Biochemist: What surface does the binder cover on our target, bacterial 7,8-dihydroneopterin aldolase?

The target is: MADDIIRIRNMRFYAYHGLFPEENTLGQQFEVDVEILGAFEGWAEHGENPDFTKVEGAVNYPEVYDLVNGIVTGERFGLVESLADRLITSIQDTFGVNRLIVRVRKPNPPVPAQFDGIEVEVSRGLD

The starting 64-residue minibinder is: GKEESSKKRSRKRKIILLIYMIRNKKRTLEELESGGSDETNEKIIEEVKRDYEEAKRMLEEAQQ

Modelled complex:
Amino acid sequence: MADDIIRIRNMRFYAYHGLFPEENTLGQQFEVDVEILGAFEGWAEHGENPDFTKVEGAVNYPEVYDLVNGIVTGERFGLVESLADRLITSIQDTFGVNRLIVRVRKPNPPVPAQFDGIEVEVSRGLD
Amino acid sequence: GKEESSKKRSRKRKIILLIYMIRNKKRTLEELESGGSDETNEKIIEEVKRDYEEAKRMLEEAQQ
């Protein structure tokens, strides 16, 4: 089965997730990717003015962004893995999508390390 | 004693963490301020500025 993908790439936030008290008081950058798998063959026939609510499998990416923003900036988790799990579950449940990937990054964690930060990737419905 | 050694290590960890947080926030502010102005960016800039100043205050306190 061919899998087409819509990617919402590198949504950037300032938030207070983390295990150190300083991370909970003094925010940092977080980045989120969302990928939703689908099949877009034949969709050119929807033309200029489709009723978005009638296009089976269409993803309302502004609403996905709003949901992600609400969770990332309005909730707190000690572990990035927990934030990723919360995000993927909420997206799955809210938009009724069954095959998706979420990645969450701390690109600049406050540690004396020479790396590009950390990234957690979670998925649902993939084999 | 043992409690004093643990407290010293915790203070050292906090100082290092704050130094990195201050550096990161300065870079974040430079990036946000150079990227043009809109209402969303202005709110984030104010939040980062507040946390940046608090981080500096916490670092000064931890170093005393």

Structural biologist: Two binder helices cover a patch that includes the target's Tyr14, Tyr16, Phe20, Glu22 and Leu26, plus its loop from Asn108 to Pro112. All structures and outcomes here are computed, so experiments might disagree. Each mutant is compared with the baseline, the best design so far.

Biochemist: Should I prioritize a binder with methionine in place of Ile16, threonine in place of Leu18 and methionine in place of Arg50?

Structural biologist: No, predicted binding falls. The binder's first helix loses packing on the target's Pro112 and Glu22, and new contacts elsewhere apparently don't compensate. No single swap can be blamed.

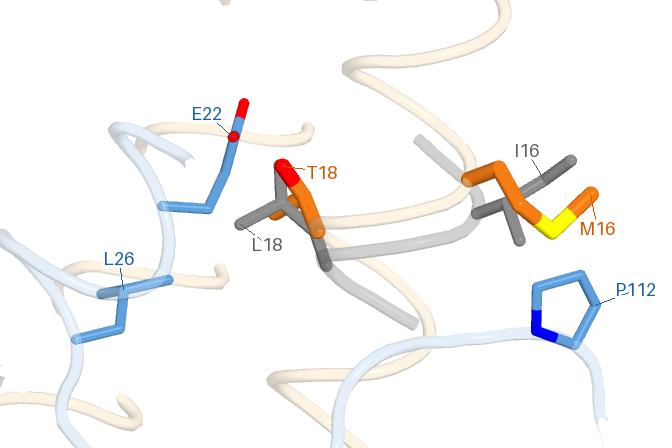
Threonine in place of Leu18 and methionine in place of Ile16, with old side chains gray, new ones orange, and target Glu22, Leu26 and Pro112 blue. In every panel, a dashed line is a polar contact in that particular model; the text follows the consensus of the predictions, so the two can differ.

Biochemist: Are proline in place of Lys14, valine in place of Ile16 and proline in place of Ala55 harmful or helpful?

Structural biologist: Very harmful, by prediction. The original residues touch target Glu22, Pro112 and Leu26, but the mutant cannot be placed reliably. Proline lacks a backbone amide hydrogen, so it may disrupt both helices.

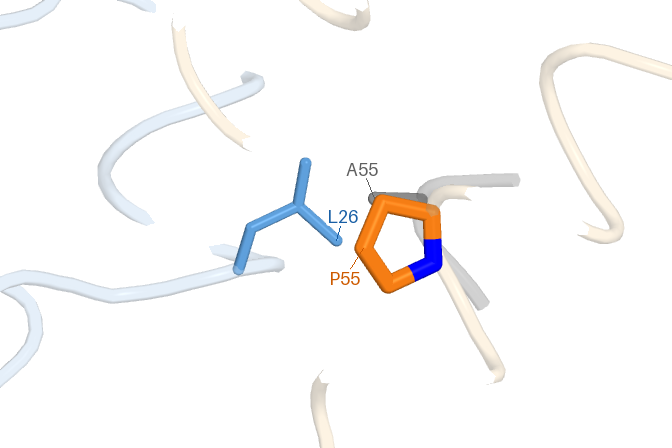
Proline in place of Ala55, beside target Leu26.

Biochemist: Predict the outcome of tyrosine in place of Lys14, valine in place of Asn24 and valine in place of Glu54.

Structural biologist: Complex formation is predicted to be disfavoured. All three keep their partners, but valine's side chain cannot reproduce binder Asn24's hydrogen bond to the backbone of target Asn108, which may contribute.

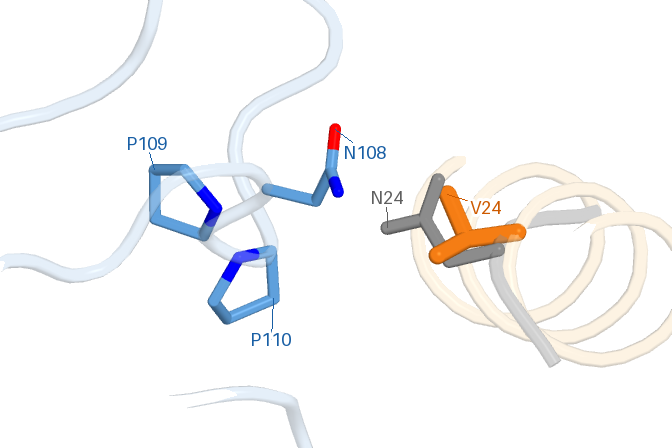
Valine in place of Asn24, with target Asn108, Pro109 and Pro110.

Biochemist: Should I prioritize valine in place of Leu17?

Structural biologist: Yes, predicted binding rises, and this becomes the baseline. Like leucine, valine sits against target Phe20, Glu22 and Pro110, while binder Leu18 now rests on Glu22 too. Perhaps the shorter side chain lets the first helix settle closer.

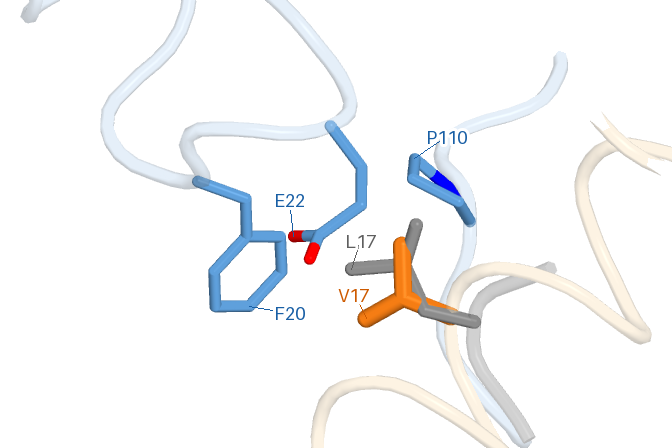
Valine in place of Leu17, with target Phe20, Glu22 and Pro110.

Biochemist: Do leucine in place of Lys25, lysine in place of Arg27 and asparagine in place of Asp51 harm or help?

Structural biologist: They are predicted to help, and all join Val17 in the baseline. Binder position 25 trades hydrogen bonds to the target backbone for packing against target Tyr14. On the second helix, Asn51 keeps the hydrogen bonds to target Tyr14 and Tyr16 and adds one to the backbone of target Leu26. Binder Lys27 only grazes target Asn108. The credit belongs to the set.

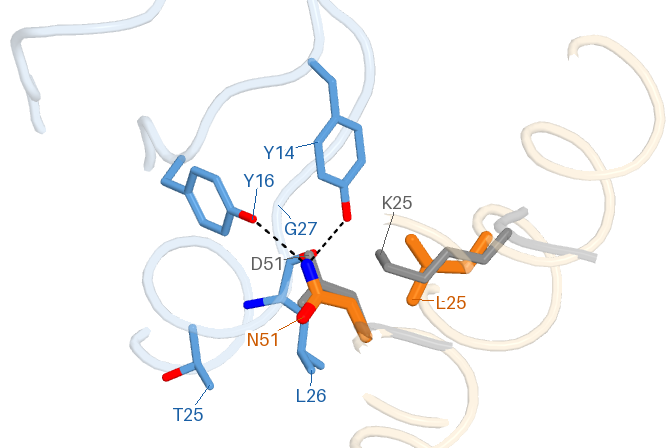
Asparagine in place of Asp51 and leucine in place of Lys25, with target Tyr14, Tyr16 and Leu26.

Biochemist: What do you predict for isoleucine in place of Leu25, leucine in place of Ala55 and glutamate in place of Met58?

Structural biologist: Complex formation is predicted to be strongly disfavoured. Binder positions 25 and 58 nearly lose target Tyr14 and Leu26 respectively, and packing elsewhere goes too. Charge and extra bulk beside that hydrophobic leucine could both contribute.

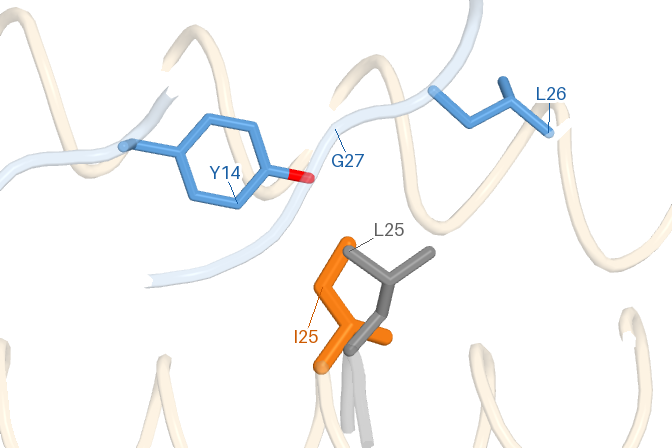
Isoleucine in place of Leu25, with target Tyr14, Leu26 and Gly27.

Biochemist: Is tyrosine in place of Glu47 worth prioritizing?

Structural biologist: No, modelled binding falls. This second-helix glutamate lies against target Tyr14 and Tyr16 and hydrogen-bonds to the latter, whereas tyrosine finds no lasting contact.

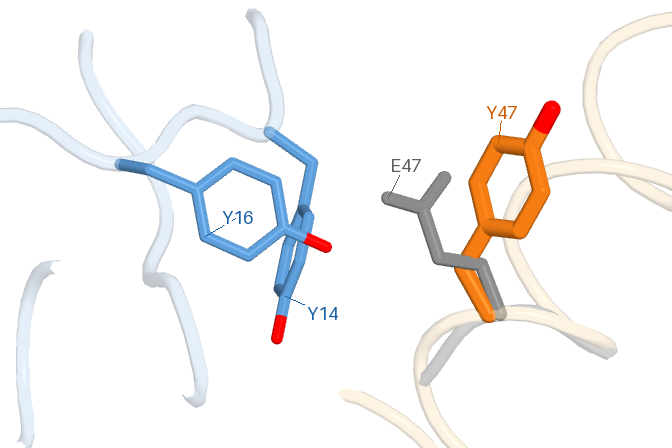
Tyrosine in place of Glu47, with target Tyr14 and Tyr16.

Biochemist: Is glutamate in place of Tyr20 harmful or helpful?

Structural biologist: Neither; the prediction is roughly neutral, so tyrosine stays. Both lie along target Pro110, Val111 and Pro112, suggesting that this loop doesn't require an aromatic partner.

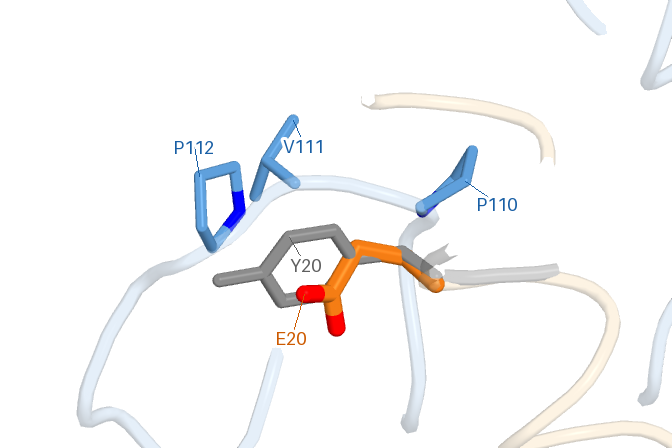
Glutamate in place of Tyr20, with target Pro110, Val111 and Pro112.

Biochemist: Predict the outcome of tryptophan in place of Arg13, glutamine in place of Tyr20 and tryptophan in place of Ala55.

Structural biologist: The complex is predicted to be strongly disfavoured, with no dependable arrangement. Tryptophan cannot replace binder Arg13's salt bridge to target Glu22, and at position 55 it may crowd target Leu26.

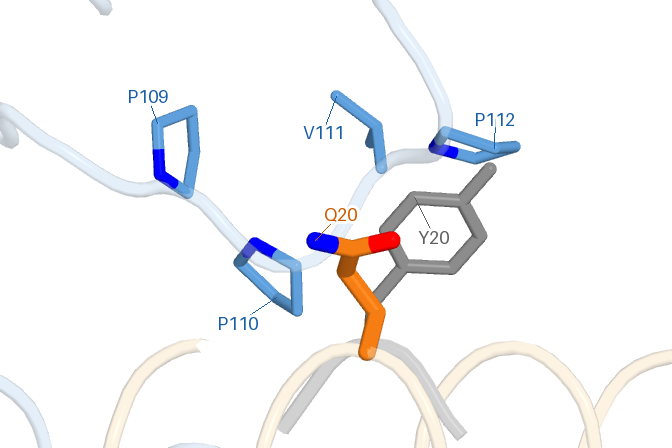
Glutamine in place of Tyr20, with target Pro109 through Pro112.

Biochemist: Should I prioritize isoleucine in place of Glu47?

Structural biologist: No particular reason; predicted binding is about the same. Isoleucine loses target Tyr16 but, unlike tyrosine, keeps target Tyr14. That packing may matter more than the hydrogen bond.

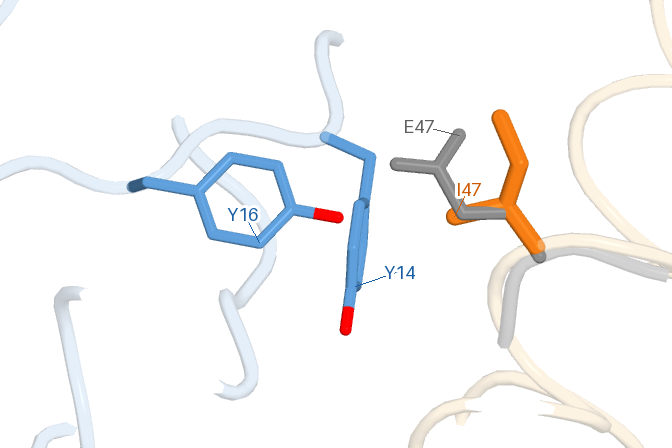
Isoleucine in place of Glu47, with target Tyr14 and Tyr16.

Biochemist: Does tyrosine in place of Asn51 harm or help?

Structural biologist: It is predicted to harm greatly. The ring packs against the target and still bonds to its Tyr16, but hydrogen bonds to its Tyr14 and Leu26 backbone vanish. Binder Glu47 and Thr28 also lose contacts, suggesting crowding.

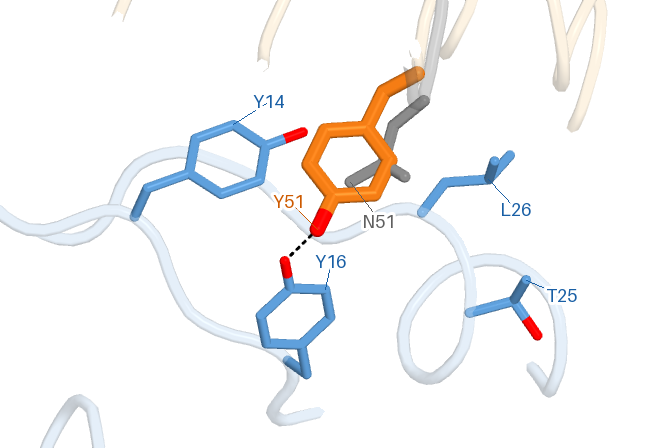
Tyrosine in place of Asn51, with target Tyr14, Tyr16 and Leu26.

Biochemist: What is the prediction for arginine in place of Lys14?

Structural biologist: Complex formation is predicted to be essentially unaffected. Either positive side chain merely brushes target Glu22.

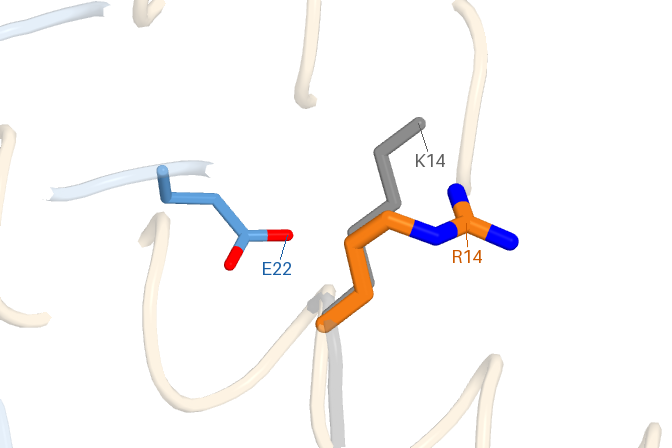
Arginine in place of Lys14, beside target Glu22.

Biochemist: Should I prioritize aspartate in place of Ser10, glutamate in place of Tyr20 and leucine in place of Met21?

Structural biologist: Not especially; computed binding hardly changes. Binder position 10 stays off the interface and position 20 keeps its loop contacts. Leucine loses target Glu23 but preserves methionine's packing against target Glu22, Leu26 and Pro110.

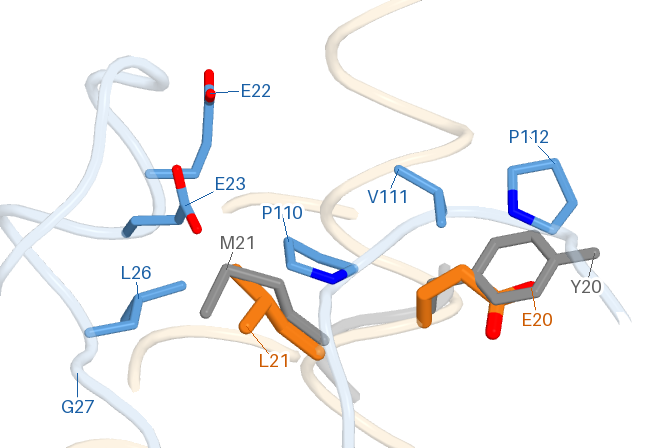
Leucine in place of Met21 and glutamate in place of Tyr20, with target Glu22, Leu26 and Pro110 through Pro112.

Biochemist: Are lysine in place of Arg13, serine in place of Lys27 and valine in place of Asn51 harmful or helpful?

Structural biologist: Very harmful, in the prediction. Lysine still touches target Phe20 but loses the salt bridge to target Glu22, serine makes no lasting contact, and valine forfeits asparagine's hydrogen bonds. Either polar loss could be responsible.

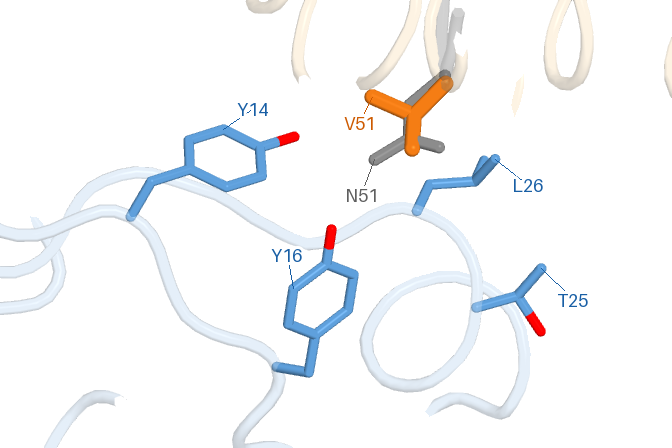
Valine in place of Asn51, with target Tyr14, Tyr16 and Leu26.

Biochemist: Predict the outcome of threonine in place of Ile16.

Structural biologist: It is expected to leave complex formation about the same. Threonine, similarly branched though more polar, still rests on target Pro112.

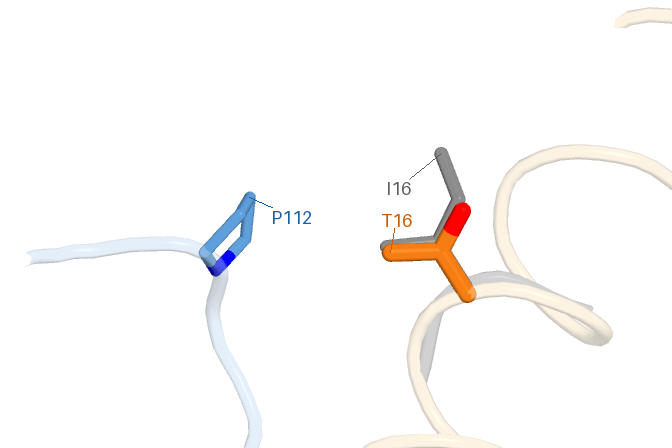
Threonine in place of Ile16, beside target Pro112.

Biochemist: Should I prioritize lysine in place of Met21, aspartate in place of Glu54 and histidine in place of Met58?

Structural biologist: No, predicted binding falls sharply, and the mutant's placement is too uncertain to read contacts from. All three original residues touch target Leu26, so I infer that more polar surroundings suit it poorly.

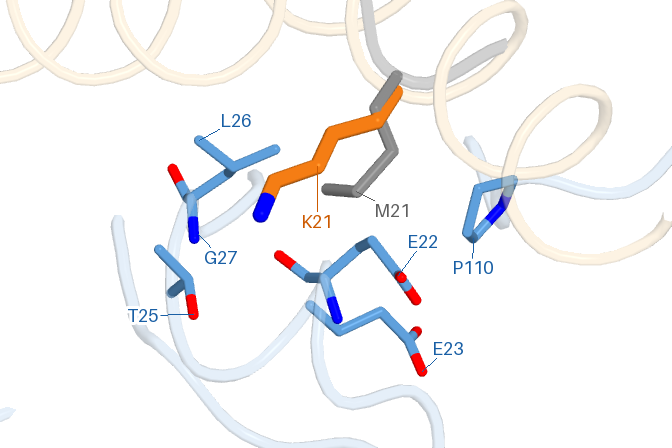
Lysine in place of Met21, overlaid on the baseline's pose, with target Glu22, Leu26 and Pro110.

Biochemist: Is arginine in place of Lys27 harmful or helpful?

Structural biologist: Neither, by prediction, so lysine stays. Both only skim target Asn108. Since this restores the starting residue, the earlier gain probably comes from binder Leu25, Asn51 or both.

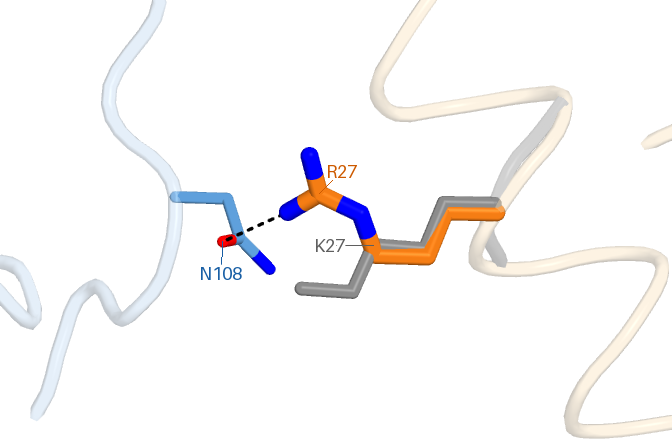
Arginine in place of Lys27, beside target Asn108.

Biochemist: What do you predict for leucine in place of Lys14?

Structural biologist: Complex formation is predicted to be disfavoured. Leucine actually makes firmer contact with target Glu22, so the contacts don't explain this. Losing a positive charge near that acid might matter.

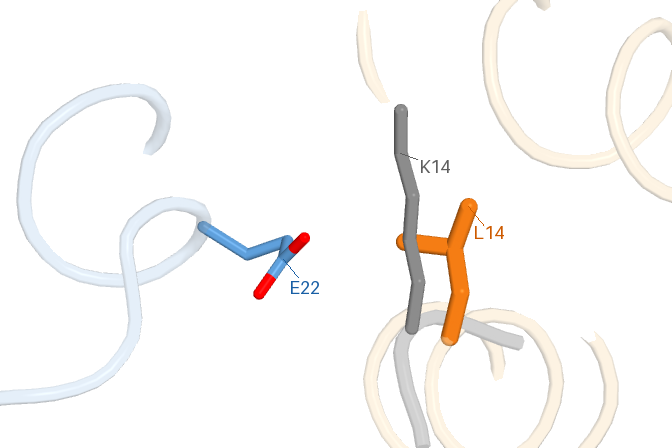
Leucine in place of Lys14, beside target Glu22.

Biochemist: Should I prioritize glutamate in place of Leu18, valine in place of Leu25 and proline in place of Glu54?

Structural biologist: No, expected binding drops steeply, and no convincing complex emerges. The original residues meet target Glu22, Tyr14 and Leu26. Glutamate may repel the first, valine may fall short of the second, and proline may distort the binder's helix.

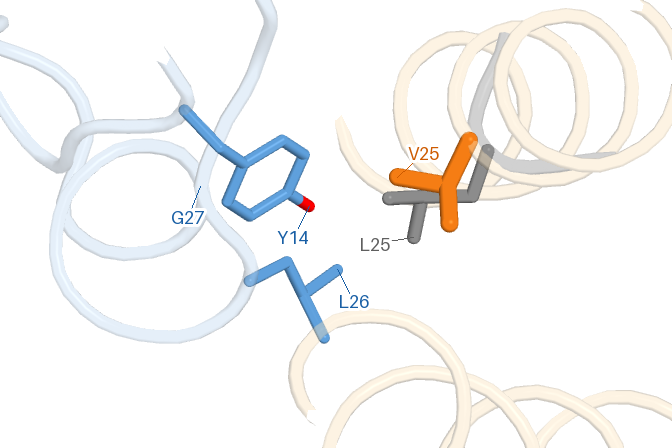
Valine in place of Leu25, with target Tyr14, Leu26 and Gly27.

Biochemist: Which design comes out best overall?

Structural biologist: The one carrying Val17, Leu25, Lys27 and Asn51, which has a confidently modelled interface and is predicted to bind better than the start.

Its sequence is: GKEESSKKRSRKRKIIVLIYMIRNLKKTLEELESGGSDETNEKIIEEVKRNYEEAKRMLEEAQQ

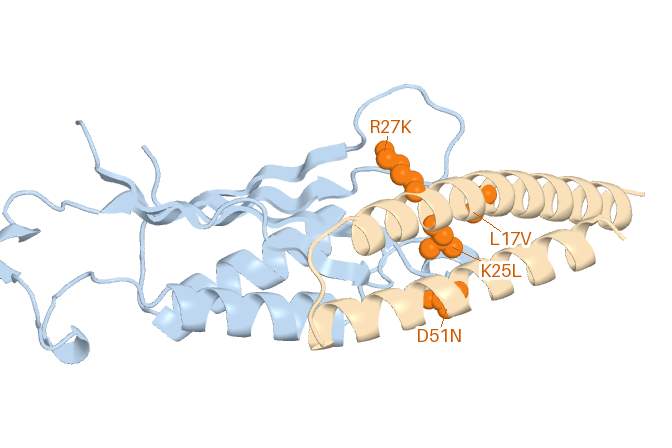
The whole final complex, with the target pale blue, the binder pale orange and side chains that differ from the start as orange spheres.

Biochemist: So what does this target want from a binder?

Structural biologist: On the first helix, the predictions favour compact valine at 17 against target Phe20 and Pro110, methionine or leucine at 21, and probably leucine at 25 against target Tyr14. Binder Arg13's salt bridge and Asn24's hydrogen bond look worth keeping, though neither is tested alone, as does a positive residue at 14. Positions 16, 20 and 27 tolerate some change.

On the second helix, they favour a small hydrogen-bonding residue at 51, where asparagine reaches both target tyrosines and the backbone. Position 47 accepts glutamate or isoleucine, while binder Glu54, Ala55 and Met58 cover target Leu26.

They argue against tyrosine at 47 or 51 and leucine at 14. Less certainly, since these swaps come in groups, they also disfavour prolines within the helices, valine at 51, bulk at 55 and charge at 21 or 58.